The target is the flagellar transcriptional regulator FlhD from Burkholderia.

Target sequence: MAEQHDISSAIAEFNRSYLMLAKWLLLANRDEATRQLGISEKTASRIASLTLAQIDDLAAGGKLFCAFRDELAPGRA

Starting antibody Fv, with heavy (HC) and light (LC) chains each numbered sequentially: VH: QVQLKESGPGLVQPSQTLSLTCTVSGFSLTFYSVNWVRQATGRGLEWMGGVSGAGSTGYNSALKSRLTITRDTSKSQVFLKMHSLQSEDTATYYCARNVGPPLKIAGAIDAWGQGTTVTVSS VL: DIQMTQSPASLSASLGETVTIECRASEDIGVWLAWYQQKPGKSPQLLIYNANELYTGVPSRFSGSGSGTQYSLKINSLQSEDVASYFCQHAKYLPPTFGGGTKLELK

Predicted complex (target, then binder):
């Protein structure tokens, strides 16, 4: 019981931290943040406009929000 | 269910050391920064210092020489130790959670403890 | 340190009025401005962060505006539960600093 909630909470906390960092970077310097995050301008606009409630909802979606970039993916040459 | 609760002595003598504990629940200290803020009648709100989710600390330069903030993430506790207390240190002391990313030591505060009043009297 | 100057220090207004509280920073703080409400005997509570973003659960009659060095908190249609002290705070550099506060009372 507690271990199931711990894993789900850890994923949600990590997702929230990731989205908060992304939004913070975009508010500080849009162009640099977009490049650092590896996202489109459309995605950058969406993330920069997220409210805390929206971030909390997205973070609680059950799966990690981030993924490895293709150049770091296992099995690629 | 985010909660922060300050505990410690309410009365201390001048020149003594203040030790306060902030016990948190509903969130992990590794993903949020926690700050100490105090409020004295007539002086308003003063940020004292904080610890980030990564464990980095930062202090108000006016207090840095006598202030230490530490934490125990496994116990969900953040500690404040401040030596050489004077009457000007009489205040309500709050621990507080920042809304920003975990690497920032300070930011907007979205959760406050109830506060603990510390009186410094001879 | 960045100094935050609030005005007015106190304010009396009637129910249903719109009030505005001003906050000036001694240097450019960009979007990194928050507003807090503190009722007597209680801890502060976040109203606005990032200059104009409403915190979860805060009534929409509160709004924030401004940029650079000048910021405003606006309360539309004042309610009796809005009687409180209000503080601005920057979070651009360490240390974050607070304005001196504005005490809002009903006429």
């Amino acid at each position: 019981m507690a271990e199931q909630h711990d894993i789900s909470s850890a994923i949600a906390e990590f997702n929230r931290s990731y989205l908060m960092l992304a939004k913070w970077l975009l508010l500080a310097n849009r162009d640099e943040a977009t490049r650092q995050l590896g996202i489109s301008e459309k995605t950058a606009s969406r993330i920069a406009s997220l409210t805390l409630a929206q971030i909390d909802d997205l973070a609680a979606g059950g799966k990690l929000f981030c993924a490895f970039r293709d150049e770091l993916a296992p099995g690629r040459a | 269910q985010v909660q922060l609760k300050e505990s410690g002595p309410g009365l201390v003598q001048p020149s003594q050391t203040l030790s306060l504990t902030c016990t948190v629940s509903g969130f992990s200290l590794t993903f949020y920064s926690v700050n100490w803020v105090r409020q004295a009648t007539g002086r308003g709100l003063e940020w004292m210092g904080g610890v980030s989710g990564a464990g980095s600390t930062g202090y108000n330069s006016a207090l840095k020489s006598r202030l230490t903030i530490t934490r125990d993430t496994s116990k969900s506790q953040v500690f404040l130790k401040m030596h050489s207390l004077q009457s000007e240190d009489t205040a309500t002391y709050y621990c507080a959670r920042n809304v920003g990313p975990p690497l920032k030591i300070a930011g907007a505060i979205d959760a406050w403890g109830q506060g603990t009043t510390v009186t410094v009297s001879s | 340190d960045i100094q935050m100057t609030q005005s007015p220090a106190s304010l009396s207004a009637s129910l249903g009025e719109t009030v505005t509280i001003e906050c000036r920073a001694s240097e450019d703080i960009g979007v990194w401005l928050a507003w807090y409400q503190q009722k007597p005997g209680k801890s502060p509570q976040l109203l606005i962060y990032n200059a104009n973003e409403l915190y979860t659960g805060v009534p929409s009659r509160f709004s924030g505006s401004g940029s650079g060095t000048q910021y405003s908190l606006k309360i539309n249609s004042l309610q009796s539960e809005d009687v409180a002290s209000y503080f601005c705070q920057h979070a651009k550099y360490l240390p974050p600093t607070f304005g001196g506060g504005t005490k809002l009372e009903l006429k």

All structures and outcomes here are predictions from a model, and none has been checked by experiment.

## Design 1

What follows from phenylalanine in place of HC Tyr32 (CDR-H1) and leucine in place of HC Lys104 (CDR-H3)?

Predicted affinity rises, and this becomes the running best. HC Phe32 gives up tyrosine's hydrogen bond to the target's Arg16 but still rests against it, so the hydroxyl seems dispensable. HC Leu104 only grazes the target's Trp24, where lysine lay closely, and LC Tyr49 now meets that ring. Either mutation could explain the gain.

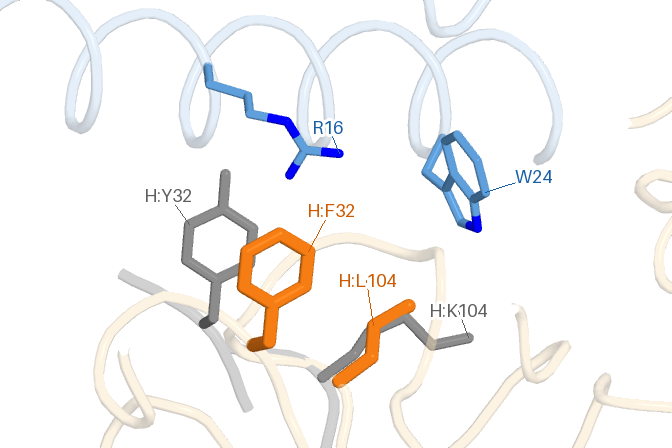
HC Phe32 and Leu104 with Arg16 and Trp24, showing old side chains in gray, new ones in orange and target residues in blue. Throughout, dashed lines are the polar contacts of just the one model drawn; the discussion ignores those that don't recur across predictions.

## Design 2

Does binding change with asparagine in place of HC Ser52 (CDR-H2) and serine in place of HC Gly107 (CDR-H3)?

Predicted binding is essentially unchanged, so design 1 stays the running best. Neither position makes lasting contact with the target, before or after.

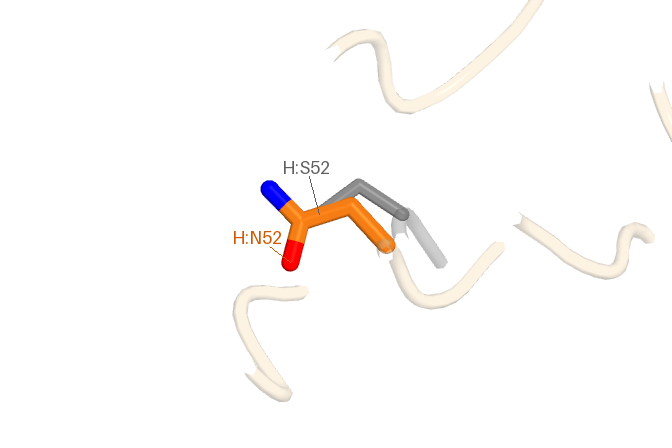
Asparagine in place of HC Ser52, with no target residue near enough to draw.

## Design 3

How does the antibody fare with isoleucine in place of HC Phe31 and glutamate in place of LC Asn50 (CDR-L2)?

It is inferior to the running best by the score. HC Ile31 lies against the target's Glu13, as phenylalanine did. LC Glu50 keeps its contact with the target's Leu27 and forms a salt bridge to Lys23, but LC Glu53 loses its own bridge to that lysine, suggesting a swap with no net benefit. HC Arg97 also comes close to the target's Arg16, a like charge.

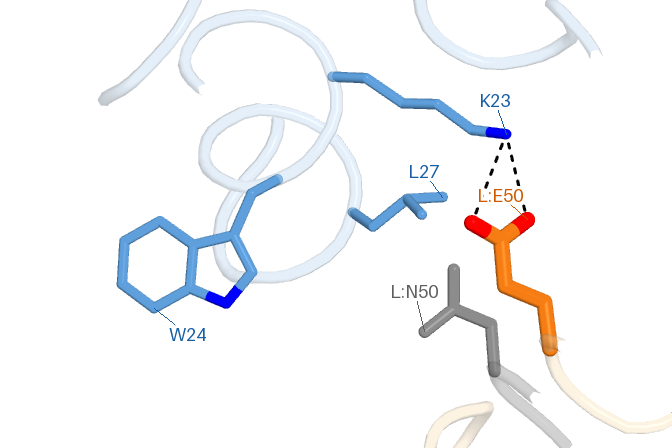
Glutamate in place of LC Asn50, with the target's Lys23, Trp24 and Leu27.

## Design 4

What about glycine in place of both HC Phe31 and HC Asn98 (CDR-H3)?

The pair is predicted to strengthen binding and is carried forward. Where the phenyl ring leaned on the target's Glu13, HC Gly31 makes a backbone hydrogen bond, and HC Thr30 also bonds to Glu13. Removing the ring may let polar groups reach the carboxylate. HC position 98 has no stable target contact either way, though it could affect loop shape.

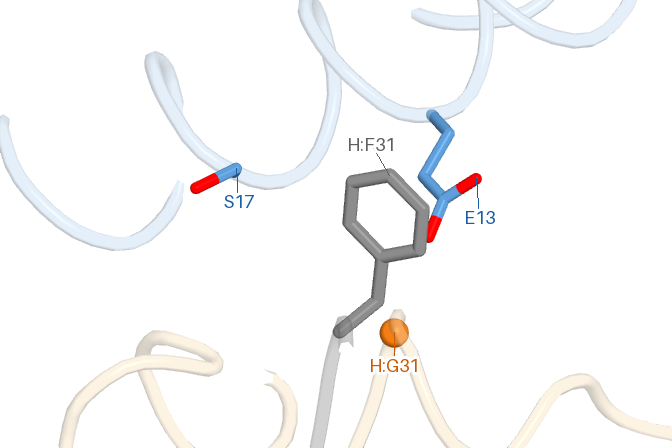
Glycine in place of HC Phe31, with the target's Glu13 and Ser17.

## Design 5

What is the effect of glutamate in place of HC Phe32, with methionine in place of both LC Trp32 (CDR-L1) and framework residue LC Tyr49?

Predicted affinity falls, and design 4 stands. HC Glu32 forms a salt bridge with the target's Arg16, but HC Thr30 loses its bond to Glu13. LC Met32 still reaches the target's Trp24, Leu27 and Ala28, while LC Met49 keeps Leu52 and loses Trp24. Flexible side chains may cover this hydrophobic patch less well than flat rings.

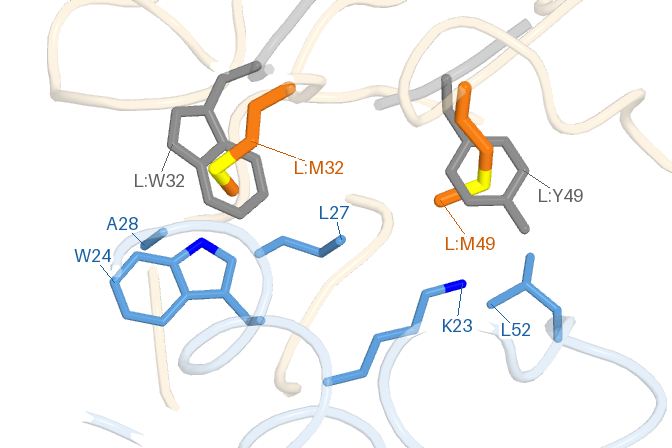
LC Met32 and Met49, with the target's Lys23, Trp24, Leu27, Ala28 and Leu52.

## Design 6

How do serine in place of HC Thr30 and proline in place of HC Leu104 compare with the running best?

Predicted binding is much weaker, and both are dropped. HC Ser30 preserves the hydrogen bond to the target's Glu13, whereas HC Pro104 loses leucine's faint touch on Trp24. HC Val99 also leaves the target's Leu52, and LC Trp32 leaves Leu27. Proline's constrained backbone may reshape CDR-H3, though its effect is not isolated.

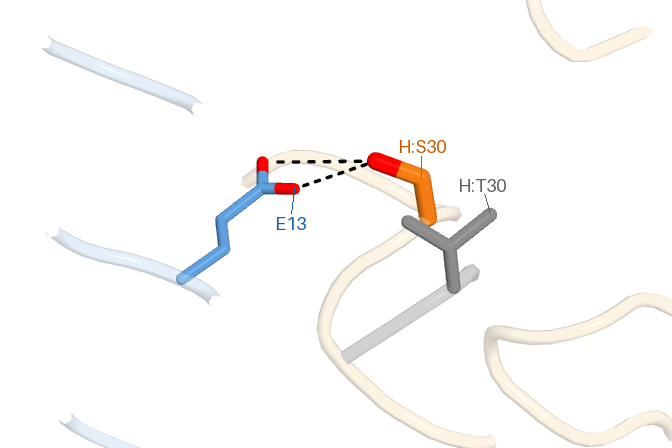
Serine in place of HC Thr30, with the target's Glu13.

## Design 7

What happens with glycine in place of HC Ala54 (CDR-H2) and histidine in place of LC Asn52 (CDR-L2)?

This design is superior by the score and becomes the running best. Neither position holds a contact with the target in either form, so the contacts do not explain the gain.

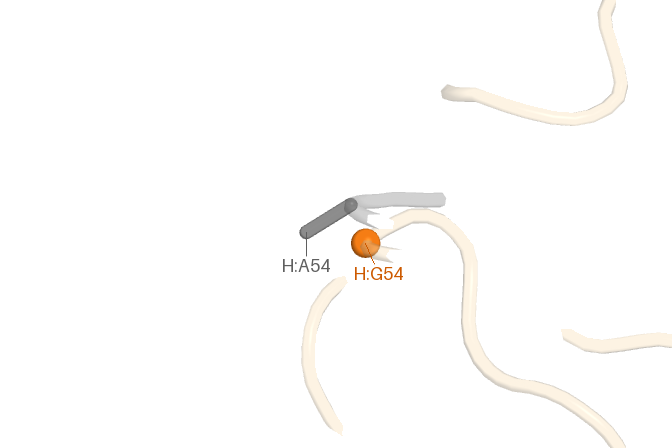
Glycine in place of HC Ala54, with no target residue in drawing range.

## Design 8

What comes of histidine in place of HC Gly31, together with glutamate in place of LC Asn50?

Predicted affinity falls sharply, leaving design 7 ahead. HC Gly31 only brushes the target's Glu13 and Arg16 in the running best; histidine presses against Glu13, and HC Thr30 loses its bond there. LC Glu50 again takes the target's Lys23 from LC Glu53, and it lacks asparagine's contact with Trp24. Crowding and competition between acids may both contribute.

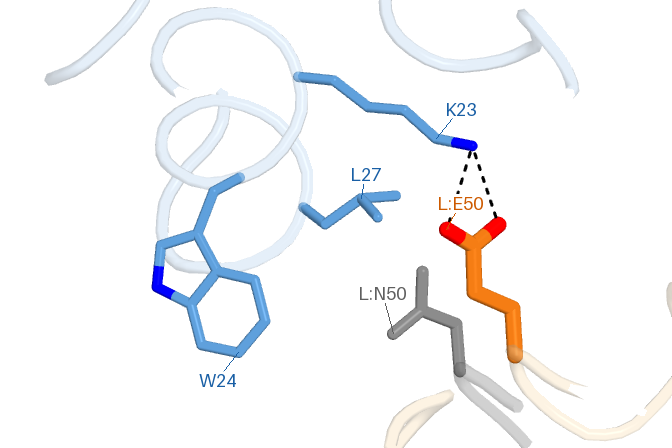
Glutamate in place of LC Asn50, beside the target's Lys23, Trp24 and Leu27.

## Design 9

Where does the antibody stand with glutamate in place of HC Phe32 and serine in place of HC Pro102 (CDR-H3)?

These mutations are predicted to weaken binding and are not kept. HC Glu32 again pairs with the target's Arg16, and again the bond from HC Thr30 to Glu13 disappears. HC Ser102 only skims the target's Ser17, where proline sat snugly, and HC Pro101 leaves Met20. An exposed salt bridge, competing with water, may not repay the lost packing.

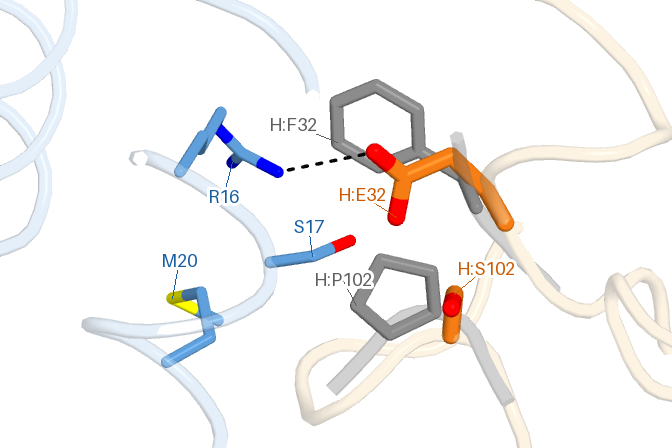
HC Ser102 and Glu32, with the target's Arg16, Ser17 and Met20.

## Design 10

What results from glutamate in place of HC Gly31 and valine in place of HC Pro101?

The result is inferior to the running best by the score. HC Glu31 makes a backbone hydrogen bond with the target's Arg16 but puts a negative charge beside Glu13, which probably repels it. HC Val101 retains proline's contacts with the target's Leu21 and Trp24 but misses Met20.

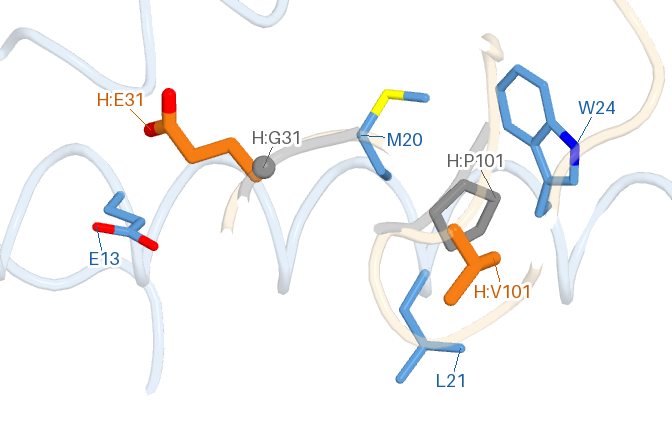
HC Val101 and Glu31, with the target's Glu13, Met20, Leu21 and Trp24.

## Design 11

How does leucine in place of both HC Phe32 and HC Pro101 affect binding?

Binding is predicted to be far weaker, so design 7 remains the running best. HC Leu32 still lies against the target's Arg16, but has no aromatic face to offer the guanidinium group. HC Leu101 reaches the target's Met20 and Leu21 but not Trp24, which LC Asn50 also loses. Hydrophobicity alone seems insufficient, and ring shape may matter.

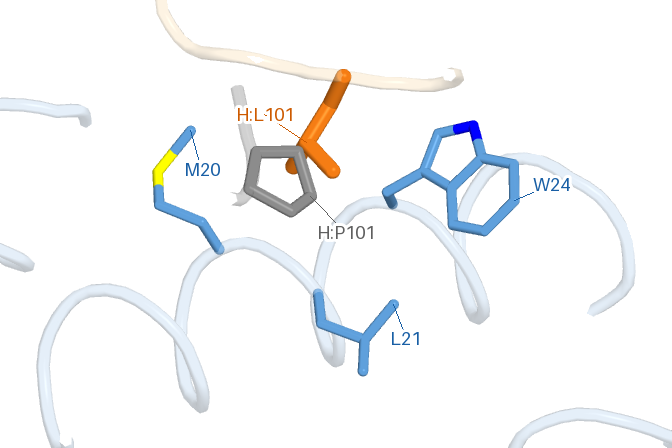
Leucine in place of HC Pro101, with the target's Met20, Leu21 and Trp24 and the old binder laid onto the new pose.

## Design 12

What do glutamine in place of LC Trp32 and isoleucine in place of LC Tyr49 do?

They lower predicted affinity and are set aside. Tryptophan covered the target's Trp24, Leu27 and Ala28; the smaller, polar LC Gln32 loses Leu27 and scarcely reaches the others. LC Ile49 keeps tyrosine's contacts with Trp24 and Leu52, making the missing indole the likelier cause, although the bond from HC Thr30 to Glu13 also goes.

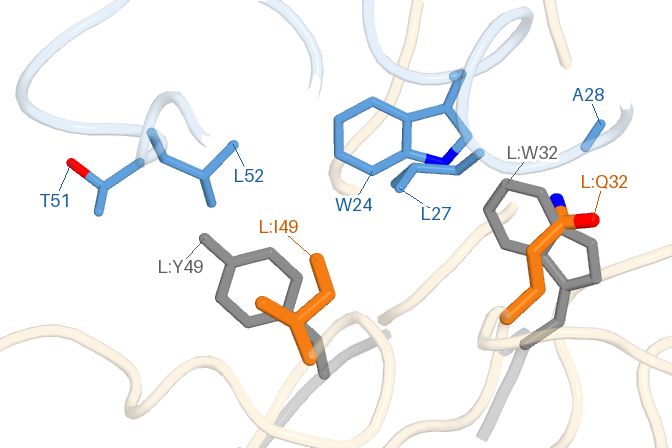
LC Gln32 and Ile49, with the target's Trp24, Leu27, Ala28, Thr51 and Leu52.

## Design 13

What is the outcome of aspartate in place of HC Ala106 (CDR-H3), lysine in place of LC Gly30 (CDR-L1) and phenylalanine in place of LC Tyr49?

Predicted binding is stronger, making this the running best. LC Phe49 meets the target's Trp24 and Leu52 as tyrosine did, and a ring without a hydroxyl may suit these nonpolar neighbors. LC Lys30 adds a light touch on Ala28, while HC position 106 stays clear of the target. Such small contact changes leave the source of the gain uncertain.

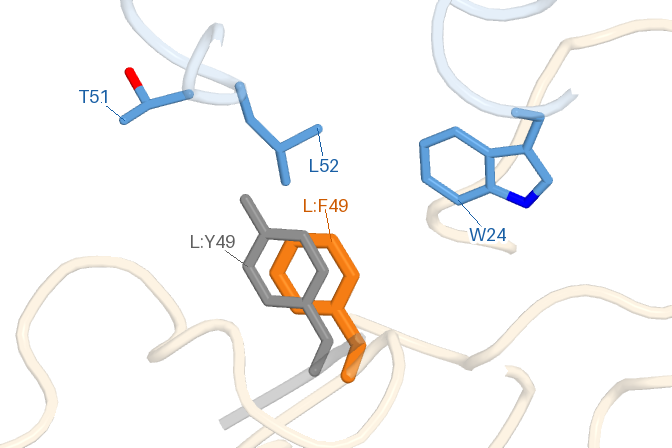
Phenylalanine in place of LC Tyr49, with the target's Trp24, Thr51 and Leu52.

## Design 14

What follows from valine in place of HC Thr30, histidine in place of HC Pro101 and threonine in place of LC Asn50?

By the score, this design is far inferior to the running best. Valine matches threonine's shape but lacks the hydroxyl, and contact with the target's Glu13 is lost. HC His101 keeps Met20 and Leu21, and LC Thr50 keeps Leu27, but both lose the target's Trp24. The losses plausibly add up.

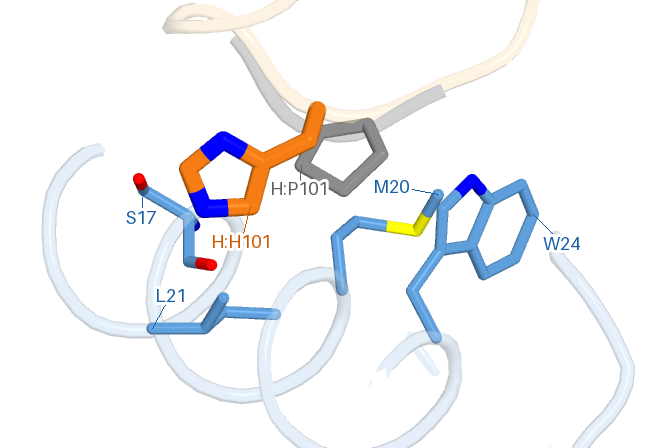
Histidine in place of HC Pro101, with the target's Ser17, Met20, Leu21 and Trp24.

## Design 15

And what of valine in place of HC Thr30 with glutamine in place of HC Phe32?

Predicted affinity drops steeply, and neither mutation is kept. HC Val30 again cannot hydrogen-bond to the target's Glu13, and HC Gln32 makes only glancing contact with Arg16, where the ring lay closely. Together they appear to loosen CDR-H1's hold on the helix.

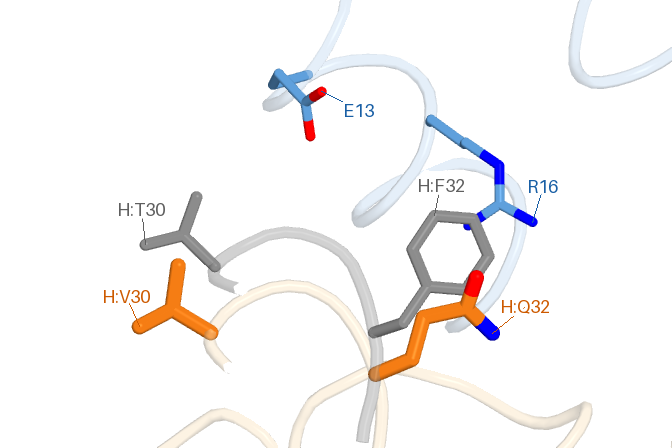
HC Gln32 and Val30, with the target's Glu13 and Arg16.

## The overall best

Design 13 is the best overall, with a confidently modelled interface and far stronger predicted binding than the start. It carries HC Gly31, Phe32, Gly54, Gly98, Leu104 and Asp106, and LC Lys30, Phe49 and His52.

Final sequence: VH: QVQLKESGPGLVQPSQTLSLTCTVSGFSLTGFSVNWVRQATGRGLEWMGGVSGGGSTGYNSALKSRLTITRDTSKSQVFLKMHSLQSEDTATYYCARGVGPPLLIDGAIDAWGQGTTVTVSS VL: DIQMTQSPASLSASLGETVTIECRASEDIKVWLAWYQQKPGKSPQLLIFNAHELYTGVPSRFSGSGSGTQYSLKINSLQSEDVASYFCQHAKYLPPTFGGGTKLELK

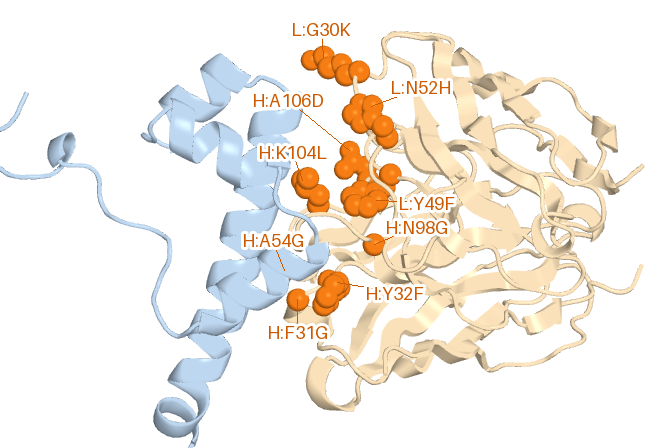
The final complex, with the target pale blue, the binder pale orange and side chains that differ from the start as orange spheres.

## What this target wants

Because mutations came in groups, preferences at single positions are inferences. The predictions favor rings against the hydrophobic surface around the target's Trp24: HC Pro101 on Met20, Leu21 and Trp24, LC Trp32 on Trp24, Leu27 and Ala28, and LC Phe49 on Trp24 and Leu52. LC Asn50 adds contact with Trp24 and Leu27, LC Tyr55 covers Leu52, and HC Pro102 sits against Ser17.

At the polar edge, they favor a hydroxyl at HC position 30 for the target's Glu13, glycine at HC 31, phenylalanine at HC 32 against Arg16, and LC Glu53 as the lone acidic partner of Lys23.

They argue against bulk or negative charge at HC 31, proline at HC 104, a competing acid at LC 50, and trading the interface's aromatic or proline rings for other side chains, even when the trade creates a salt bridge.